A protein surface built largely from β-strands poses a double chemical problem for a binder: exposed backbone groups need precisely aligned hydrogen-bond partners, while the side chains between them, some nonpolar and some charged, need complementary cover. Here the surface belongs to the bacterial UPF0235 protein A2V86_14375, and the binder is a 125-residue nanobody. All structures and all effects on binding described below are computed rather than measured.

Target sequence: MENIILKVYLQPRSSKNEIVGPYRDGIKVKVTAPPVDEKANEALIRFLSKELGIPPSQVEIIKGQRSREKTLSISGIKNLVDLPNSSKCLDFKGKIH

Starting nanobody sequence: EVQLVESGGGVVQPGGSLRLSCAASGFTLSYYIMYWYRQAAGIERELIAYIFYNGKTDVVDSVKGRFTISRDNSENTMYLQMNSLRAEDTGLYYCAREEDNSNSWYYPLGDPDHWGQGTLVTVSS

Backbone model:
């Protein structure tokens, strides 16, 4: 079982989808979707899976389905640095600033 | 005080079944990622199953189709249903709680901060 646990602070109704960067004990992510739980959640999963270069099925919200504070499980990887499409993931080496 | 108490271990023949229980006290079980680990003689504890906050579960490939992890939030208890038991399943079975705090904004799954005392499972003829 190779899973990582990631905390995300989600901001819906934004002008673009964007990984803003480190924020508190996680990362802040903006999505354009409205703040309707399913739509915002779906947008988050699609956006992160695309940015990480992995199938959406490998990204799961395991806590905070109805909260802007979410905990995700990302399966099939040991860290974000090793992902093929993770050229910007250097800031995601698990260090809190 | 956080406590985890396993029960349900015993001696069983190959092909048999056992259901392990993990009674949790001092915390709400569904607020944590929970694990089952096992330890055979002479080797390190190995993670065999987990259950997430949202109730989703997985087990390692070696027990897939044979073991099922579950929980009952009203009883604050986690279970491991073990079917089609084999000699290699013999060992001490621990329930464990994932630490809910990290100095990192991401971390690998499988880092418990509390353990039960274990319940012994022996699969022999």

Residues are numbered sequentially along each chain, without an antibody numbering scheme. In the starting complex, Trp105, Tyr107 and Leu109 of the nanobody's CDR3 loop form backbone-to-backbone hydrogen bonds with target Lys7, Ile5 and Asn3, respectively. Binder Trp105 and Tyr106 also cover a nonpolar area around target Leu6 and Leu80. CDR2 meets the target strand running from Glu60 to Lys63, and framework residues rest against target Met1. Each step alters the baseline, meaning the best design so far, and is compared with it.

Val59Asp+Asn103Met, the first step, gives a poorer predicted binder than the starting design. Val59 in CDR2 only grazes target Met1, and Asn103 in CDR3 lies at the fringe of target Gly94 and Ile96. The variant cannot be placed reliably on the target. Such marginal contacts do not explain the loss, and neither mutation is kept.

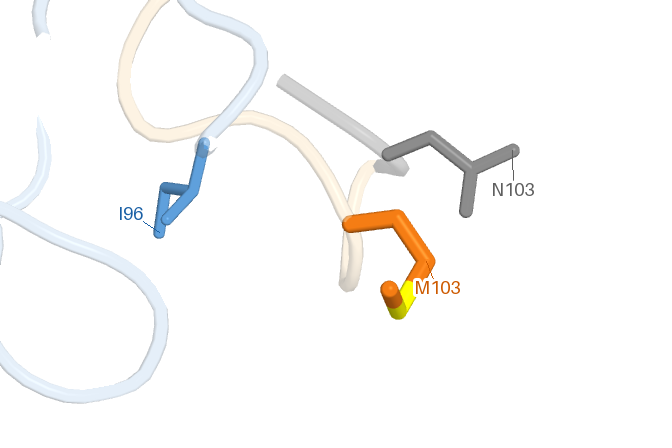
Asn103Met near target Ile96, with the old side chain in gray, the new one in orange and the target in blue. Throughout, dashed lines are the polar contacts of just the one model drawn; only those that persist from model to model count as bonds in the text.

Tyr53Leu yields a much poorer predicted binder. The CDR2 tyrosine lies against target Ile62, Lys63 and Thr71, whereas the leucine variant has no well-defined binding geometry. A shorter, branched side chain may fit badly on this partly polar surface.

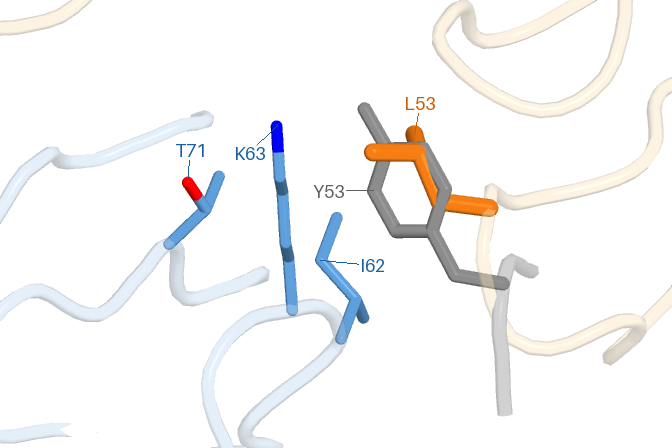
Tyr53Leu beside target Ile62, Lys63 and Thr71.

With Tyr53Met, the nanobody is neither a better nor a poorer predicted binder to any clear degree. Methionine retains the contacts with target Ile62 and Lys63 but gives up Thr71. Its flexible, unbranched chain may follow the surface in a way that leucine cannot, so a ring appears dispensable here. The baseline keeps tyrosine.

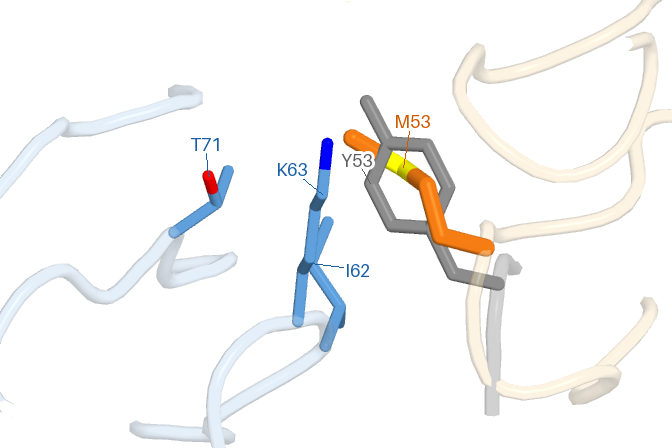
Tyr53Met with target Ile62, Lys63 and Thr71.

The CDR3 pair Asn103Tyr+Tyr107Val produces a far poorer predicted binder. Asn103 is peripheral, but Tyr107 both pairs with the backbone of target Ile5 and packs against that residue. No dependable complex emerges for the variant. Valine may be too small to cover Ile5, although the added bulk at position 103 could also be responsible.

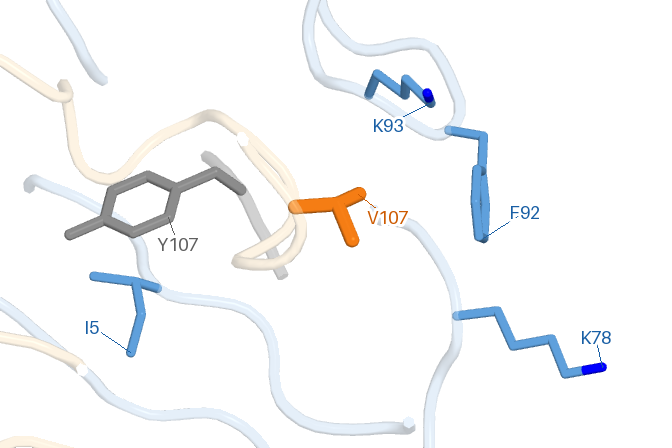
Tyr107Val among target Ile5, Lys78, Phe92 and Lys93.

A much poorer predicted binder is not the only possible result of conservative chemistry, but see below.

Asn54Ser+Lys56Arg, in CDR2, makes the nanobody a much poorer predicted binder. In the baseline, Asn54 rests on target Ile62 and shares a backbone hydrogen bond with it, while Lys56 forms a salt bridge with target Glu60. The variant's placement is too uncertain to show what survives. Since arginine preserves the positive charge, serine is the likelier cause, but this step does not separate them.

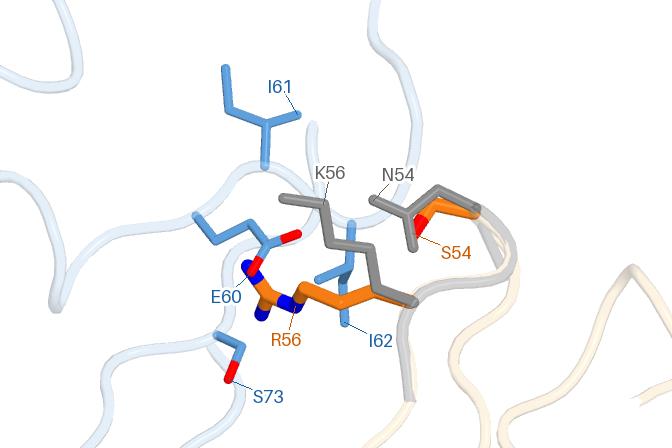
Asn54Ser+Lys56Arg laid onto the baseline's pose, near target Glu60, Ile61, Ile62 and Ser73.

Tyr31Asp+Lys56Arg gives a better predicted binder, and both mutations enter the baseline. Arg56 maintains the packing and salt bridge with target Glu60. In CDR1, Asp31 only brushes target Lys63, as the tyrosine does before it. Arginine's broad guanidinium group may pair more favorably with the carboxylate, and aspartate may benefit from the nearby positive charge, but neither effect is isolated. Arginine is evidently acceptable in this context, which adds to the suspicion of Ser54 in the preceding step.

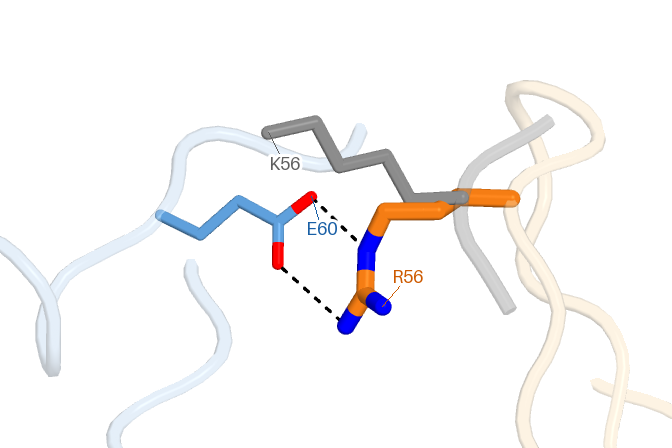
Lys56Arg opposite target Glu60.

Tyr106Trp results in a better predicted binder and is carried forward. Both CDR3 side chains contact target Ile4, Leu6, Asn79 and Leu80. Tyrosine also touches target Lys93 and Gly94 and hydrogen-bonds to the backbone of Leu80 and Phe92, interactions that tryptophan lacks. The contacts alone therefore do not explain the gain. One possibility is that the larger indole ring covers the shared, mostly nonpolar patch more completely.

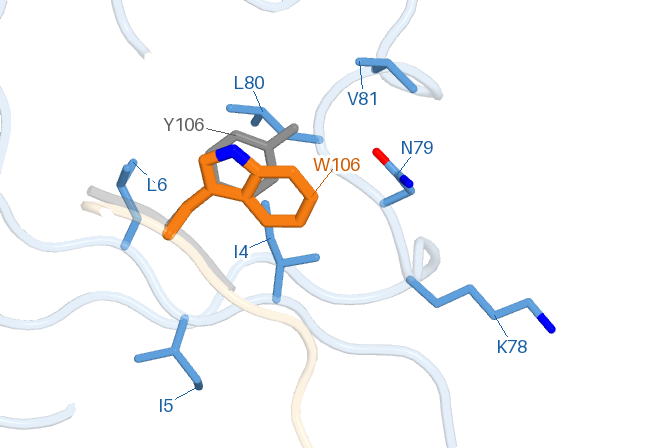
Tyr106Trp among target Ile4, Leu6, Asn79, Leu80 and their neighbors.

With Trp105Lys+Trp106Ile, the design becomes a far poorer predicted binder. Trp105 ordinarily lies against target Leu6, Gly26, Ile27 and Leu80, next to the patch under Trp106. Without these rings, no credible bound arrangement is found. Placing a charge on a hydrophobic surface while shrinking the adjacent side chain is plausibly costly, though the share of each mutation is unknown.

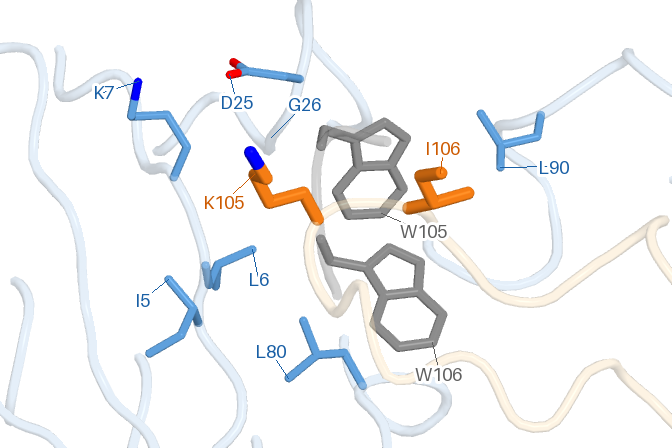
Trp105Lys+Trp106Ile with surrounding target residues, including Leu6, Lys7, Gly26 and Leu80.

Asp58Ile+Leu109Trp likewise gives a much poorer predicted binder. Asp58 in CDR2 makes only glancing contact with target Met1. Leu109 in CDR3 is more closely engaged, pairing with the backbone of target Asn3 and packing against Asn3 and Ile5. The variant's position on the target is unresolved. Tryptophan may crowd the paired strands, but an effect of removing the aspartate cannot be excluded.

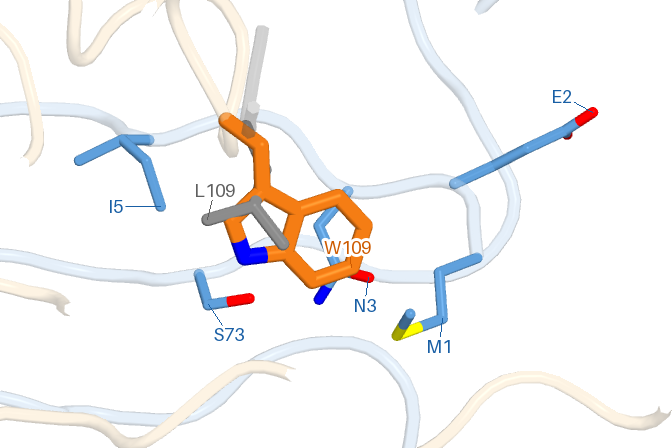
Leu109Trp laid onto the baseline's pose, near target Met1, Glu2, Asn3, Ile5 and Ser73.

Tyr53Phe, which removes only a hydroxyl group, leaves a poorer predicted binder. Phenylalanine stays against target Ile62 and Lys63 but loses Thr71, and new contacts between binder Trp106 and target Lys93 and Gly94 do not compensate. The Thr71 contact is an insufficient explanation, because methionine loses it with little consequence. A rigid ring may suit this site best when it carries a polar tip.

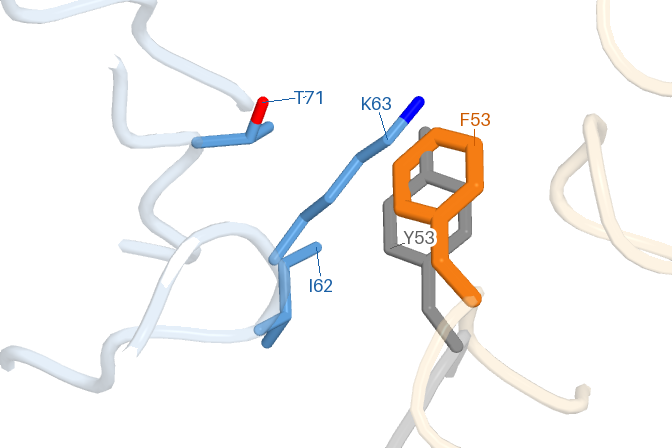
Tyr53Phe beside target Ile62, Lys63 and Thr71.

Tyr107Phe+Leu109Ile yields a better predicted binder, which becomes the baseline. Both CDR3 positions preserve their backbone hydrogen bonds and their packing along the target strand at Asn3 and Ile5. The new contacts appear in CDR2, where Tyr50 gains a hydrogen bond to target Asn3 and Phe52 now reaches target Asn3 and Ile5. These modest changes of shape may let the two loops settle more closely around the strand. Neither mutation can be credited individually.

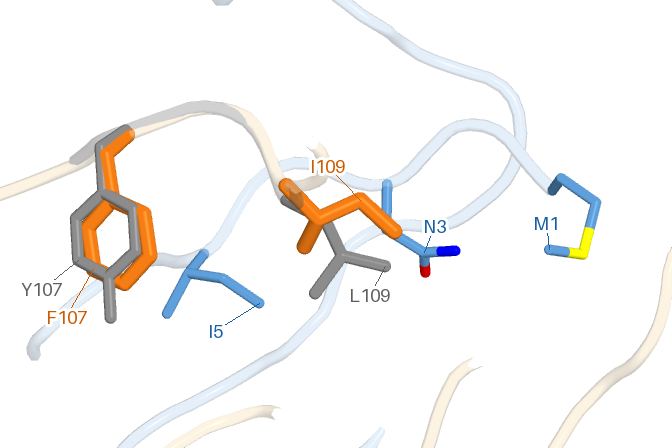
Tyr107Phe+Leu109Ile alongside target Met1, Asn3 and Ile5.

After Arg56His+Phe107Met, the nanobody is a far poorer predicted binder. The step alters both the salt-bridge partner of target Glu60 and the ring over target Ile5, and the resulting complex is too uncertain to interpret. Histidine is shorter than arginine and mostly uncharged at neutral pH, while methionine lacks a flat aromatic face, so either mutation could contribute.

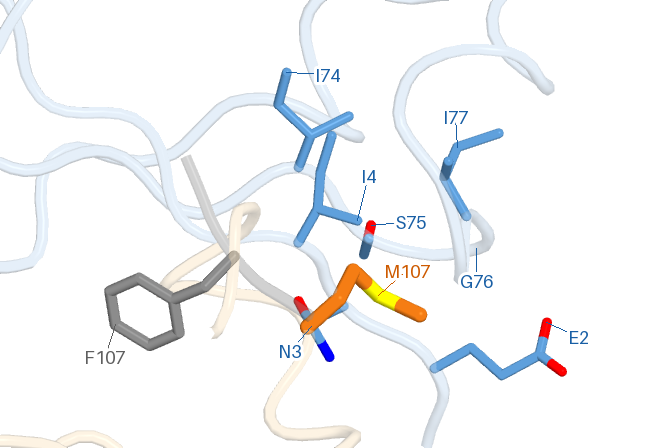
Phe107Met laid onto the baseline's pose, with target Glu2 to Ile4 and Ile74 to Ile77.

Tyr53His+Ser104Tyr gives a poorer predicted binder. His53 contacts target Ile62 and Lys63, just as tyrosine does in the current baseline. In CDR3, position 104 exchanges a backbone hydrogen bond to target Lys7 for packing against target loop residues Gly94 and Lys95, and binder Trp106 also picks up Gly94. Trading a strand hydrogen bond for loop contacts may be unfavorable, although the smaller, more polar ring at position 53 may matter too.

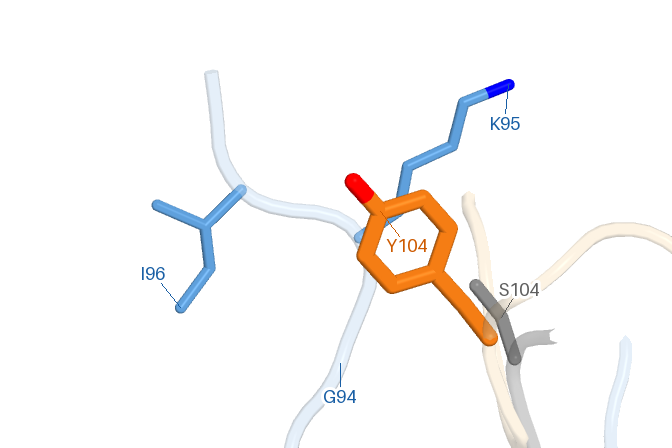
Ser104Tyr near target Gly94, Lys95 and Ile96.

The CDR2 combination Tyr50Phe+Asn54Thr is also a poorer predicted binder. Phe50 still rests on target Met1 but, having no hydroxyl, loses the hydrogen bond to target Asn3. Thr54 still touches target Ile62 but no longer pairs with its backbone. Packing thus persists at both positions while hydrogen bonds disappear, which suggests that at least one of those bonds is valuable. A side-chain mutation can evidently be accompanied by the loss of a bond made entirely by backbone atoms.

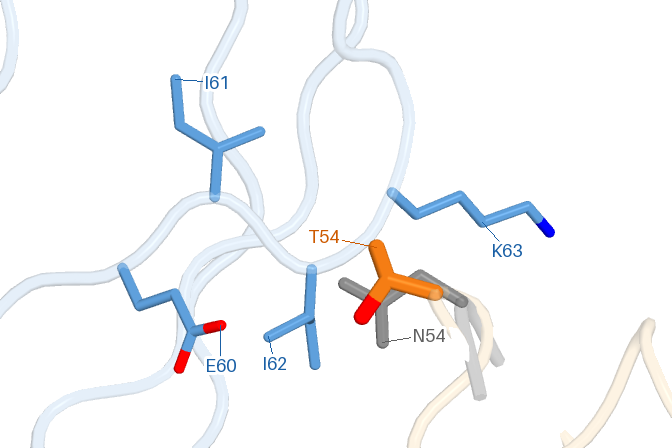
Asn54Thr along target Glu60, Ile61, Ile62 and Lys63.

Pro108Phe turns the baseline into a much poorer predicted binder. The CDR3 proline only skims target Asn3, Ile4 and Lys78, whereas phenylalanine packs against Ile4 and Lys78. Binder Asn103 and Trp105 gain backbone hydrogen bonds to target Ile96 and Gly94, respectively, but binder Phe52 parts from target Asn3, and Trp105 from target Phe92. These scattered changes suggest that proline serves mainly to hold the loop's shape, a role that extra contacts do not replace.

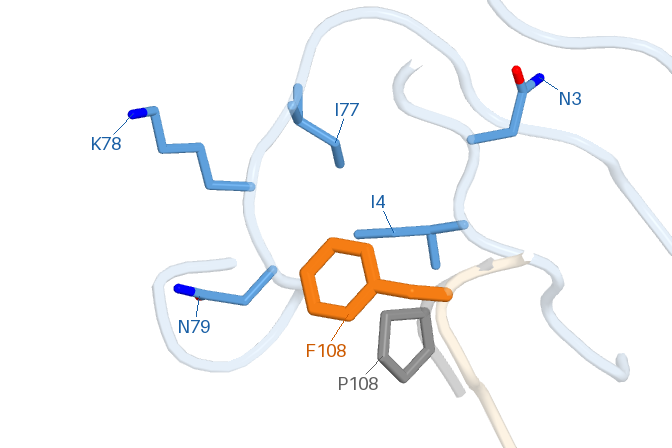
Pro108Phe among target Asn3, Ile4, Ile77, Lys78 and Asn79.

Ile109Tyr produces a far poorer predicted binder. Isoleucine fits against target Asn3 and Ile5 while its backbone bonds to Asn3, and the tyrosine variant finds no reliable placement. Together with the earlier variant carrying tryptophan here, this single mutation suggests that the site has room for a compact aliphatic side chain but not for a large ring.

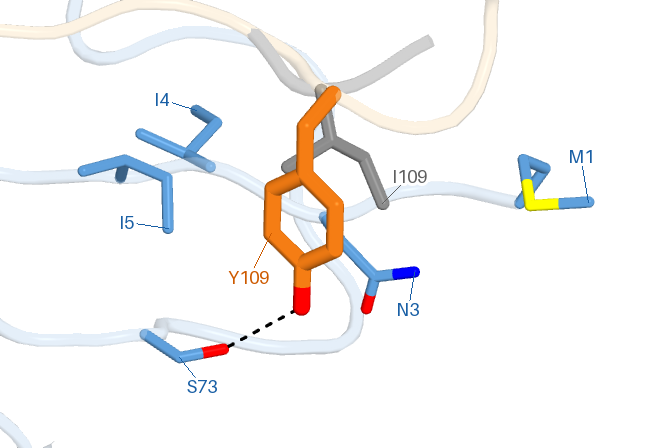
Ile109Tyr with target Met1, Asn3, Ile4, Ile5 and Ser73.

Phe107Met, now made alone, gives a much poorer predicted binder. Methionine keeps the backbone hydrogen bond with target Ile5 but no longer packs against that residue. In addition, binder Phe52 loses contact with target Asn3, and binder Asn101 and Ser104 lose their backbone hydrogen bonds to target Lys7. The ring therefore seems to support the wider interface. This mutation could account for the result of Arg56His+Phe107Met, leaving the effect of histidine undetermined.

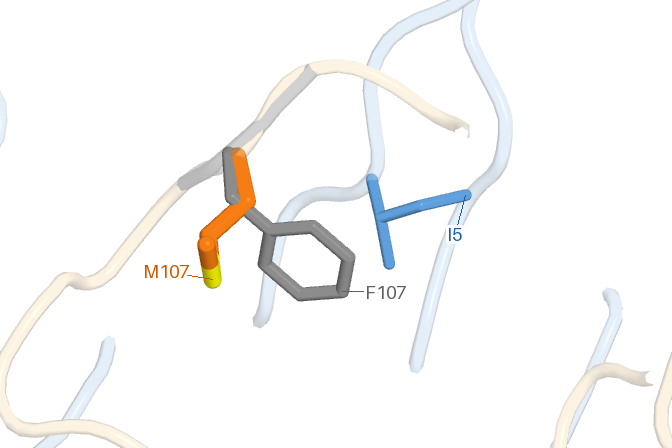
Phe107Met next to target Ile5.

With Trp105Pro+Phe107Tyr, the nanobody is a far poorer predicted binder. Pro105 retains the backbone bond with target Lys7 and the contact with Gly26, but abandons target Leu6, Ile27, Leu80, Leu90, Phe92 and Ile96. Tyr107 engages target Ile5 as phenylalanine does. Elsewhere, binder Trp106 gains target Phe92 and binder Phe52 loses target Ile5. Because earlier baselines accommodate Tyr107, removal of the Trp105 indole is the more probable cause.

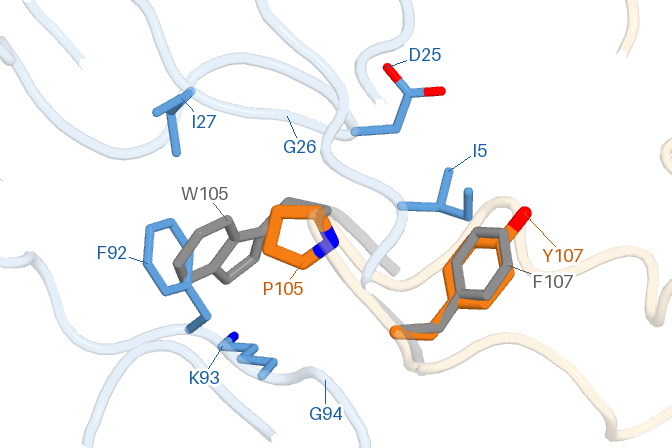
Trp105Pro+Phe107Tyr with nearby target residues, including Ile5, Gly26, Ile27 and Phe92.

The best design of the series carries Tyr31Asp+Lys56Arg+Tyr106Trp+Tyr107Phe+Leu109Ile. It is a far better predicted binder than the starting nanobody, and its interface is modelled with confidence.

Final nanobody sequence: EVQLVESGGGVVQPGGSLRLSCAASGFTLSDYIMYWYRQAAGIERELIAYIFYNGRTDVVDSVKGRFTISRDNSENTMYLQMNSLRAEDTGLYYCAREEDNSNSWWFPIGDPDHWGQGTLVTVSS

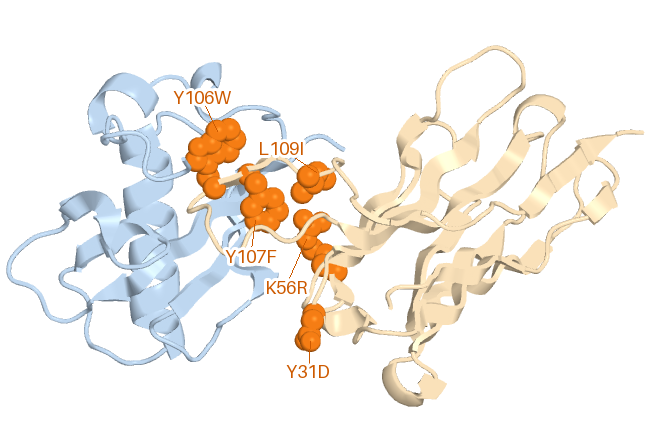
The whole final complex, with the target in pale blue, the binder in pale orange and the side chains that differ from the start as orange spheres.

For this target, the predictions favor a CDR3 whose positions 105, 107 and 109 pair with the backbone of target Lys7, Ile5 and Asn3 while their side chains cover the adjoining surface. Tryptophan is favored at binder positions 105 and 106, over the hydrophobic area around target Leu6 and Leu80. Binder position 107 does best with an aromatic ring against target Ile5, position 108 with proline, and position 109 with a compact aliphatic residue, Phe107 with Ile109 being the best combination examined.

In CDR2, the preferred arrangement has Tyr50 hydrogen-bonded to target Asn3, Phe52 spanning target Ile5 and Ile62, Asn54 paired with the backbone of target Ile62, and a positive side chain at position 56 facing target Glu60. Arginine there is favored in company with Asp31 in CDR1. Binder position 53 accepts tyrosine or methionine more readily than phenylalanine or, especially, leucine. The predictions argue against stripping the rings from binder positions 105 to 107, placing bulky aromatics at 108 or 109, and giving up hydrogen bonds to the target's strands for additional contacts with its loops.